User: A phenylalanine in the last helix of a bacterial maltose/galactoside acetyltransferase domain-containing protein sits among the side chains of a helical minibinder. What would improve this binder?

The target: MYGIGKGCFIQQCCTFFGRGGIAIGNEVFIGPKVNLITINHDVNPENSSATYGRPIVIEDKVWIGINSTILPGVKIGYGAIVGAGSVVTKDVPAMTIVAGNPARIIKRIFPNSVPTNNHLKKHFLKELSEV

The starting binder: SRARALIDFIRKNGDEKASKPMKRLLNFLAKSMGLTRKEILKLLFSSEKAAIRFAKALLEIKKESPDFYYAIESQLPELFKHLEAAAQ

Computed backbone of the complex, before any changes:
């Protein structure tokens, strides 16, 4: 459950409470003072010393802004951006920008450029021409 | 059939009333192929075989354009379900 992919950049003063598991994909950028928290306590006062872990999964090309906190069990989807100072309590969909406490989607990212090598065009035309 | 369901979904959701993410997808495809959005839609409706090939081609994009793939998956989840079903 633990792992960090290639090409990641993790800045200083981050706190990783990773007993519940942390998986970080490729080309992830984590700003300073980011907290990844995988452990919770039981909310029942009689059991408050009991802990349980839920993994954090950070997909490829995610950018987590300075001073953000990611709560146990959250999956941050491919290419998502977490704005500075956010508290992420729920999964973040791929290719979105979230911010705030609790974090909410503020923008959806859609690539605006056409691939310059026409690779995508060739792929679609090949498939359609074989009808 | 699953291919027919994909065709029906695109017909219902791909015109002037299309959601913003759907319009972005159709405009992207049109620009990529040098066609109009109307021509893209007409091509996709030409047969169930064409719809299946489109679904497979779009899902294969992950290798070459993962940003585009994940944007579709995230922003058009119902379309994505139809694409996966038609491609199987």
């Amino acid at each position: 459950m633990y792992g960090i992919g290639k090409g990641c950049f993790i800045q200083q003063c981050c706190t990783f409470f990773g007993r519940g598991g942390i998986a970080i994909g490729n080309e992830v950028f984590i700003g300073p003072k980011v907290n990844l928290i995988t452990i919770n306590h039981d909310v029942n006062p009689e059991n408050s010393s009991a802990t349980y872990g839920r993994p954090i999964v950070i997909e490829d090309k995610v950018w987590i802004g300075i001073n953000s906190t990611i709560l146990p069990g959250v999956k941050i989807g491919y290419g998502a951006i977490v704005g500075a100072g956010s508290v992420v309590t729920k999964d973040v969909p791929a290719m979105t920008i979230v911010a705030g406490n609790p974090a909410r989607i503020i923008k959806r990212i859609f690539p605006n450029s056409v691939p310059t090598n026409n690779h995508l065009k060739k792929h679609f035309l090949k498939e359609l021409s074989e009808v | 059939s699953r291919a027919r369901a994909l065709i029906d979904f695109i017909r219902k959701n791909g015109d002037e009333k299309a959601s913003k993410p759907m319009k972005r997808l159709l405009n992207f495809l049109a620009k990529s192929m040098g066609l109009t959005r109307k021509e893209i839609l007409k091509l996709l409706f030409s047969s169930e075989k064409a719809a299946i090939r489109f679904a497979k081609a779009l899902l294969e994009i992950k290798k070459e354009s993962p940003d585009f793939y994940y944007a579709i998956e995230s922003q058009l989840p119902e379309l994505f379900k139809h694409l996966e079903a038609a491609a199987q």

Advisor: Every structure and binding effect discussed here is computed, not measured. That residue, target Phe124, meets binder helices 2 and 4, while binder helix 5 covers target Tyr78, Ala94, Met95 and Phe110. Substitutions are always in the binder, and the residues they touch are the target's. Each design is compared with its parent, the best so far.

User: Arg53 forms a salt bridge with Glu130, Phe68 and Ala71 touch Phe110, and Leu25 has no steady partner. Is Leu25→Ala/Arg53→Pro/Phe68→Ile/Ala71→Gln predicted to bind worse?

Advisor: Yes, far worse. No reliable pose emerges. Proline may disrupt helix 4, though its share of the loss cannot be isolated.

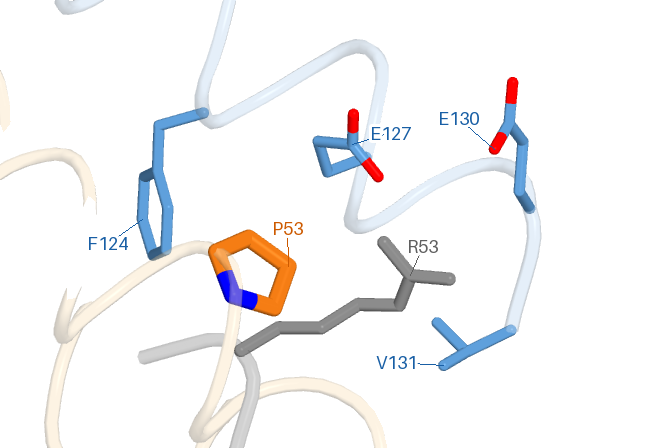
Arg53→Pro, old side chain gray and new orange, with target Phe124, Glu127, Glu130 and Val131 in blue. In every panel, a dashed line is a polar contact in that particular model; the text goes by what most predictions agree on, which may be fewer bonds.

User: Met33 and Leu43 touch Leu128, Glu64 grazes His119, and Ala71 meets Met95 and Phe110. Is the computed effect of Met33→Glu/Leu43→Phe/Glu64→Lys/Ala71→Glu on affinity positive, negative, or null?

Advisor: Strongly negative. The binder's placement is uncertain, but burying two carboxylates against nonpolar patches is probably costly.

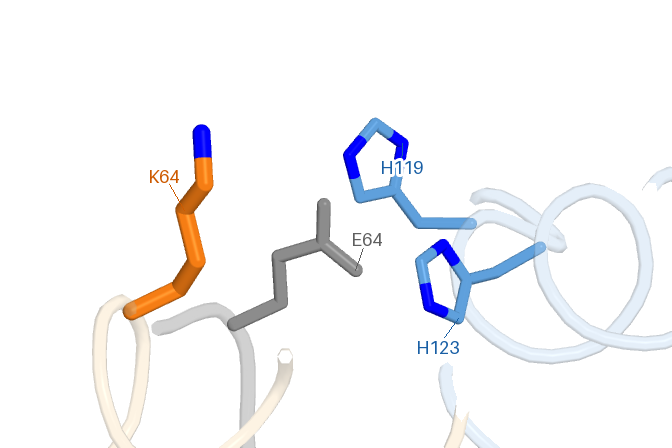
Glu64→Lys, overlaid on the parent's pose, with target His119 and His123.

User: Lys31 lacks a steady contact, Leu43 meets Leu128, Phe68 meets Phe110, and Gln75 hydrogen-bonds to the Ile109 backbone. Is Lys31→Asp/Leu43→Phe/Phe68→Met/Gln75→Met expected to gain or lose affinity?

Advisor: It is expected to lose a great deal. No trustworthy structure shows why, though methionine cannot replace glutamine's hydrogen bond and phenylalanine may crowd target Leu128.

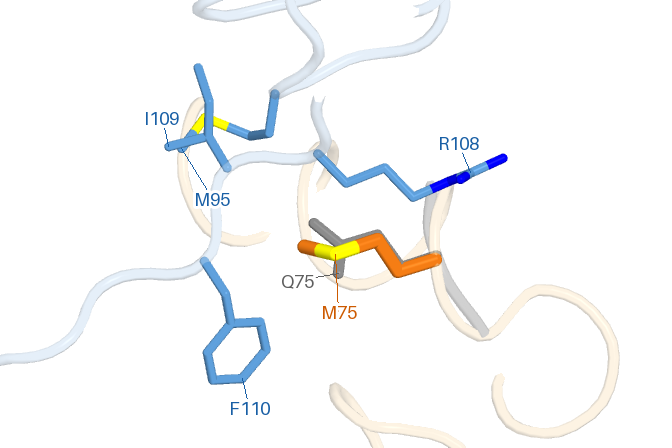
Gln75→Met, overlaid on the parent's pose, with target Arg108, Ile109 and Phe110.

User: Phe28 touches Val114, Pro115 and Leu120, Leu58 meets Phe124, Glu64 grazes His119, and Tyr70 covers Tyr78 and Ala94. Is predicted binding diminished in Phe28→Tyr/Leu58→Phe/Glu64→Arg/Tyr70→Ala?

Advisor: Yes, diminished. The new contacts are unresolved, but losing the ring against target Tyr78 plausibly contributes.

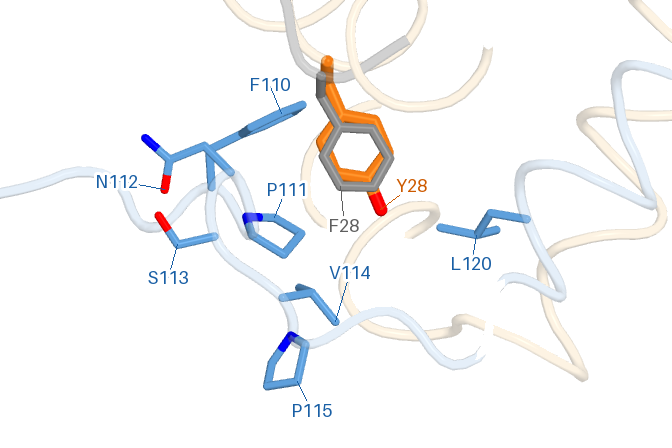
Phe28→Tyr with target Phe110, Val114, Pro115 and Leu120.

User: Phe28 lies on Val114, Arg53 pairs with Glu130, and Gln75 touches Arg108. Is Phe28→Ile/Arg53→His/Gln75→Leu going to bind worse?

Advisor: No, about equally in the prediction, so the parent stays. Ile28 and Leu75 reach target Phe110, and His53 hydrogen-bonds to target Glu127. These gains may offset the lost salt bridge and reduced packing on the target's helix.

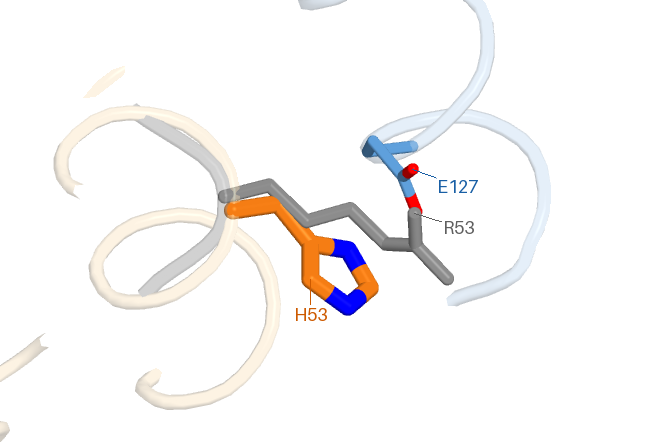
Arg53→His beside target Glu127, with the parent overlaid on the new pose.

User: Arg24 touches Phe110, Phe28 meets Pro115, Arg53 pairs with Glu130, and Tyr70 covers Tyr78. Which way does Arg24→Glu/Phe28→Ile/Arg53→Lys/Tyr70→Arg move modelled affinity?

Advisor: Sharply down, with no dependable pose. Ile28 is tolerated in the previous design, so suspicion falls on the other substitutions or the combination.

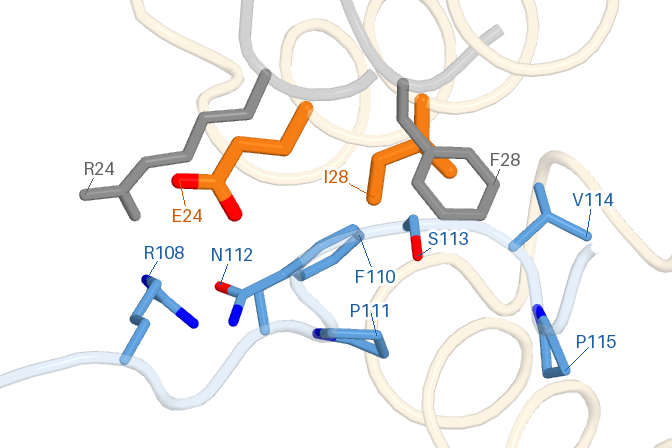
Phe28→Ile/Arg24→Glu with target Arg108, Phe110 and Val114.

User: Leu29 and Ala57 touch Phe124, and Asp67 hydrogen-bonds to Tyr78. Assess whether Leu29→Val/Ala57→Ser/Asp67→Val is likely to gain or lose affinity.

Advisor: A large loss is predicted. The geometry is unsettled, but valine cannot supply aspartate's hydrogen bond, and its branched side chain suits helices poorly.

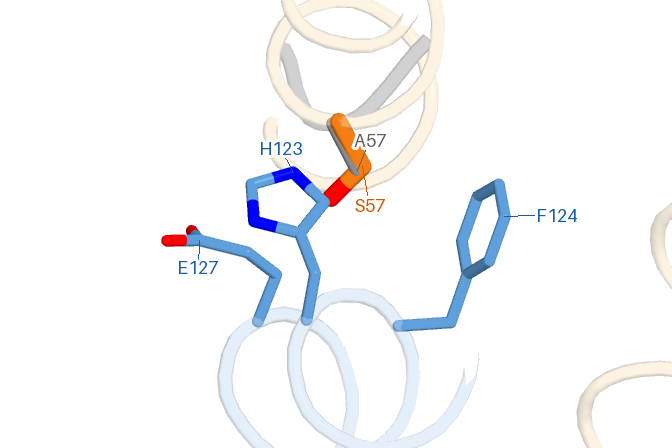
Ala57→Ser with target His123, Phe124 and Glu127.

User: Leu29 and Phe54 contact Phe124, Ala50 meets Val131, and Glu60 meets His123. Does Leu29→Lys/Ala50→Asp/Phe54→Ile/Glu60→Asn diminish computed binding?

Advisor: Yes, greatly. The binder cannot be placed reliably. Two new charges and a lost ring probably spoil the nonpolar surface facing the target's helix.

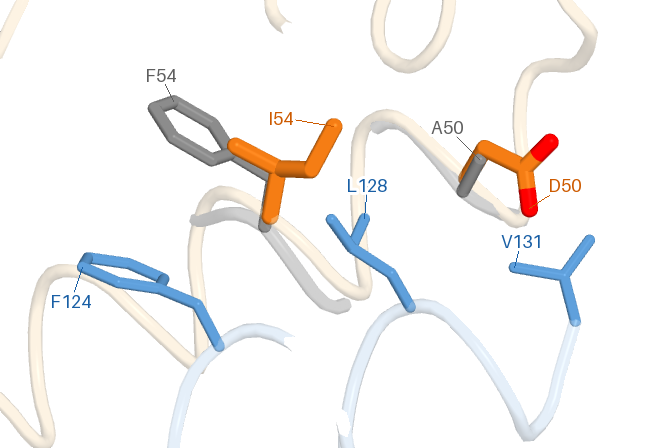
Ala50→Asp/Phe54→Ile, overlaid on the parent's pose, with target Phe124, Leu128 and Val131.

User: Glu60 touches His123, Glu64 grazes His119, and Ser74 hydrogen-bonds to the Ala94 backbone. Is Glu60→Asn/Glu64→Lys/Ser74→Asp expected to bind worse?

Advisor: Yes, much worse, and its pose is doubtful. Serine can donate a hydrogen bond to a backbone carbonyl while aspartate cannot, which may matter here.

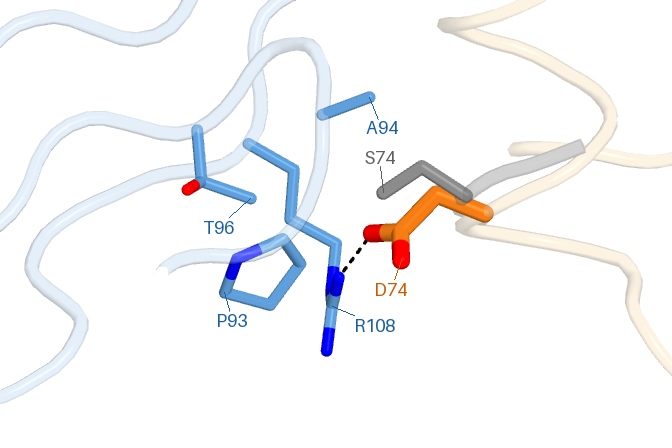
Ser74→Asp with target Pro93, Ala94 and Arg108.

User: Phe28 touches Val114, Pro115 and Leu120, Ser32 grazes Lys121, and Met33 and Ala57 contact Phe124. Is the predicted effect of Phe28→Gln/Ser32→Ala/Met33→Ile/Ala57→Gly positive, negative, or null?

Advisor: Positive, and this becomes the parent. The binder shifts: Gln28 reaches target Phe110, Ala32 makes a backbone-to-backbone hydrogen bond with target Asn117, Ile33 keeps target Phe124, and Gly57 brushes target Leu120. Binder Glu39 also gains target Leu128. More compact side chains may permit this reseating, but no single substitution can be credited.

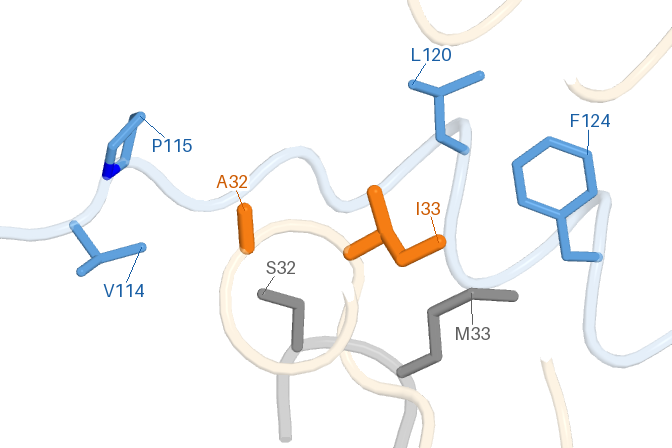
Met33→Ile/Ser32→Ala with target Val114, Leu120 and Phe124, the previous parent overlaid on the new pose.

User: Now Lys42 touches Leu128 and Val131, Ile61 meets Leu120, Pro66 meets Tyr78, and Phe68 spans Phe110, Val114 and Pro115. Should Lys42→Ile/Ile61→His/Pro66→Val/Phe68→Met gain or lose affinity?

Advisor: It is predicted to lose heavily, with no clear pose. Histidine may be too polar for target Leu120, and flexible methionine may replace the ring poorly.

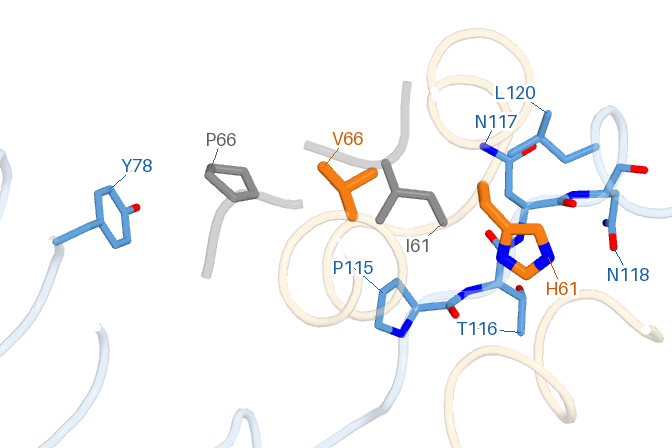
Ile61→His/Pro66→Val, overlaid on the parent's pose, with target Tyr78, Asn117 and Leu120.

User: Leu35 touches Phe124, Leu125 and Leu128, Glu39 meets Leu128, and Ala71 and Ile72 contact Phe110. Is modelled binding diminished in Leu35→Trp/Glu39→Val/Ala71→Trp/Ile72→Tyr?

Advisor: Yes, diminished. Trp71 adds target Pro111, but Trp35 keeps only target Leu128, and Val39 and Tyr72 make no steady contact. Added bulk may drive the accompanying shift in pose, in which binder Asp67 loses its hydrogen bond to target Tyr78.

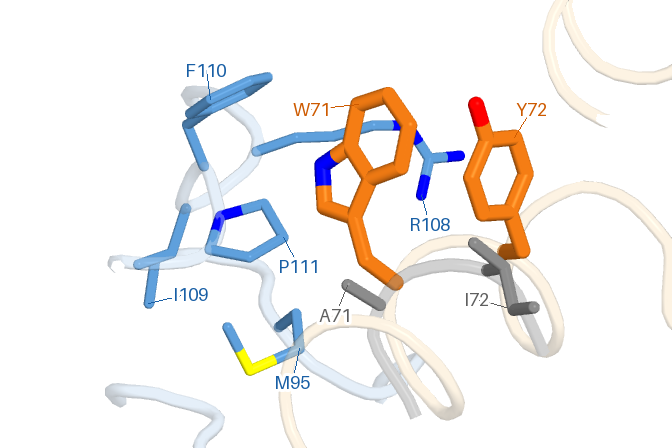
Ala71→Trp/Ile72→Tyr with target Met95, Phe110 and Pro111.

User: Ala50 grazes Glu127, Pro66 and Tyr70 contact Tyr78, and Ala71 meets Met95 and Phe110. Does Ala50→His/Pro66→Ile/Tyr70→Gly/Ala71→Phe bind worse in the prediction?

Advisor: Yes, far worse. Its contacts are uncertain, but glycine removes a ring and may loosen helix 5, while phenylalanine may overfill alanine's space.

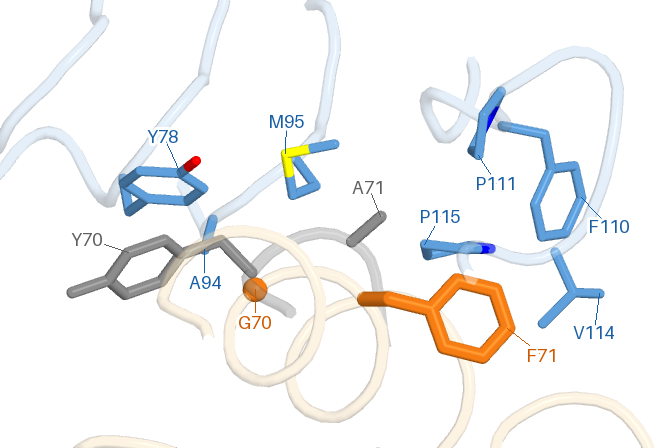
Ala71→Phe/Tyr70→Gly with target Tyr78, Ala94, Met95 and Phe110.

User: Glu64 hydrogen-bonds to Asn117, Ser65 touches Pro115, and Phe9 and Leu79 lack steady partners. What is the computed effect of Phe9→Tyr/Glu64→Asp/Ser65→Asn/Leu79→Phe on affinity?

Advisor: Positive, so all four carry forward. Asp64 and Asn65 only brush the target, while binder Lys31 trades packing on target Val114 for a backbone hydrogen bond to target Thr116. These contacts do not clearly explain the gain.

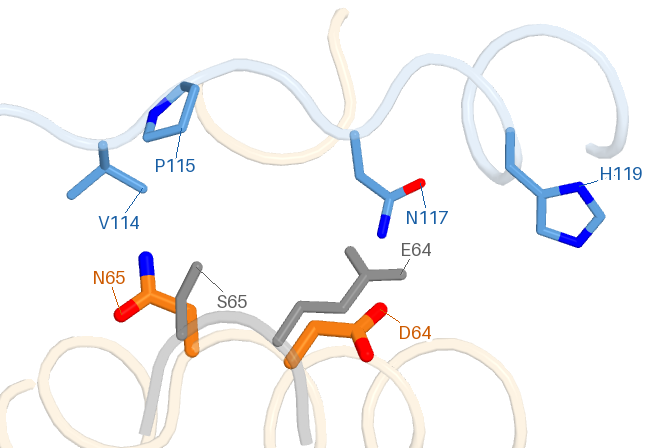
Ser65→Asn/Glu64→Asp with target Val114, Pro115 and Asn117.

User: Ile52, Leu58 and Leu76 have no steady target contact in this parent. Is Ile52→Thr/Leu58→Ile/Leu76→Tyr likely to gain or lose affinity?

Advisor: It is predicted to gain, and becomes the parent. The new residues also lack steady contacts, but binder Asp64 now hydrogen-bonds to target Asn117 and binder Gln75 meets target Arg108, while binder Gln28 leaves target Phe110. Repacking within the binder may adjust its binding face.

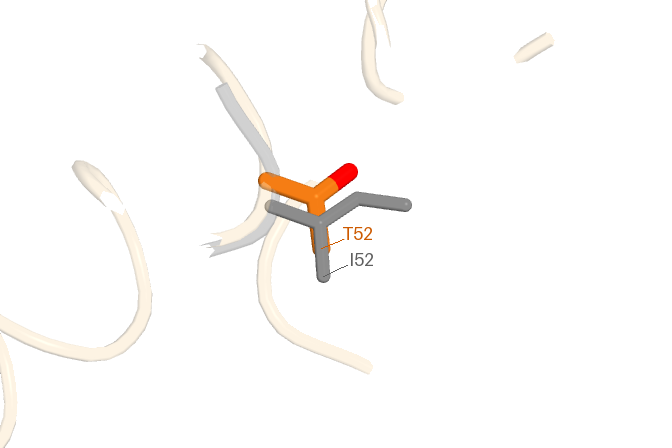
Ile52→Thr, with no target residue close enough to draw.

User: Ala32 bonds through its backbone to Asn117, Glu39 touches Leu128, Arg53 now pairs with Glu127, and Tyr70 covers Tyr78. Is expected binding diminished in Ala32→Thr/Glu39→Phe/Arg53→Asn/Tyr70→Met?

Advisor: Yes, severely, without a credible pose. Asparagine cannot keep the salt bridge, threonine may crowd the backbone contact, and methionine lacks the ring.

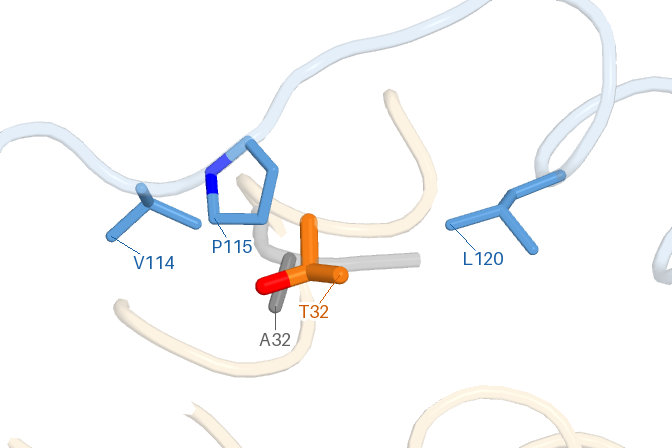
Ala32→Thr with target Val114, Pro115 and Leu120.

User: Ala32 and Asp64 both hydrogen-bond to Asn117, and Ala71 touches Met95 and Phe110. Is Ala32→Phe/Asp64→Tyr/Ala71→Gly predicted to bind worse?

Advisor: Yes, far worse. Phe32 finds target Val114 and Tyr64 finds target Leu120, but both hydrogen bonds vanish, and Gly71 only grazes target Met95. The new packing apparently cannot repay those losses.

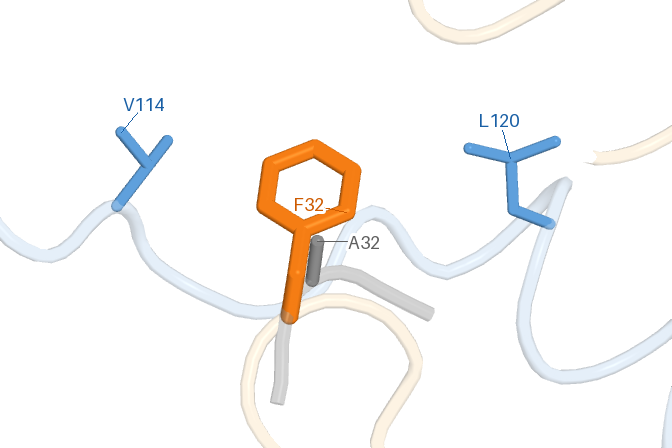
Ala32→Phe with target Val114 and Leu120.

User: Which design is best overall, and what does this target want?

Advisor: The best combines Phe28→Gln/Ser32→Ala/Met33→Ile/Ala57→Gly, Phe9→Tyr/Glu64→Asp/Ser65→Asn/Leu79→Phe and Ile52→Thr/Leu58→Ile/Leu76→Tyr. It is predicted to bind far better than the start, with a confidently modelled interface.

Its sequence: SRARALIDYIRKNGDEKASKPMKRLLNQLAKAIGLTRKEILKLLFSSEKAATRFAKGILEIKKDNPDFYYAIESQYPEFFKHLEAAAQ

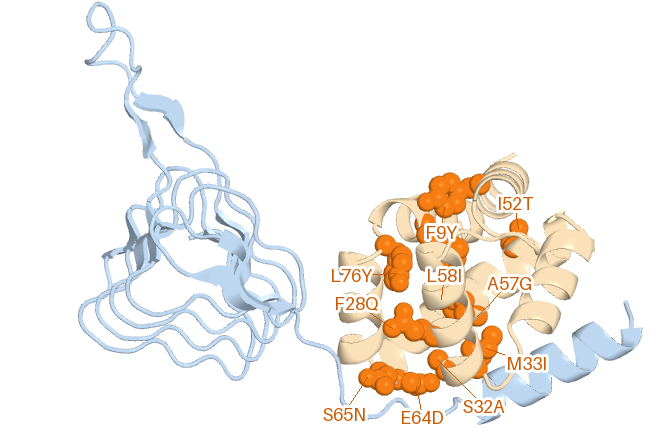
The final complex, target pale blue and binder pale orange, with side chains that differ from the start as orange spheres.

The predictions favor nonpolar binder residues against the target's helix: Ile33, Leu35, Leu43 and Phe54 around target Phe124, and Ile61 on target Leu120. Binder Arg53 adds a salt bridge to target Glu127, though histidine is tolerated there in one design.

At target Thr116 and Asn117, they favor hydrogen bonds, supplied by binder Lys31 and a small Ala32 through backbone contacts, and by Asp64. On binder helix 5, they favor rings at 68 and 70 against target Phe110 and Tyr78, alanine at 71, isoleucine at 72, and hydrogen bonds from Asp67 and Ser74 to target Tyr78 and Ala94.

They disfavor new charges on the nonpolar patches, proline within helix 4, bulk at binder positions 32 and 71, and loss of either helix 5 ring. Because substitutions always come in groups, each preference remains an inference.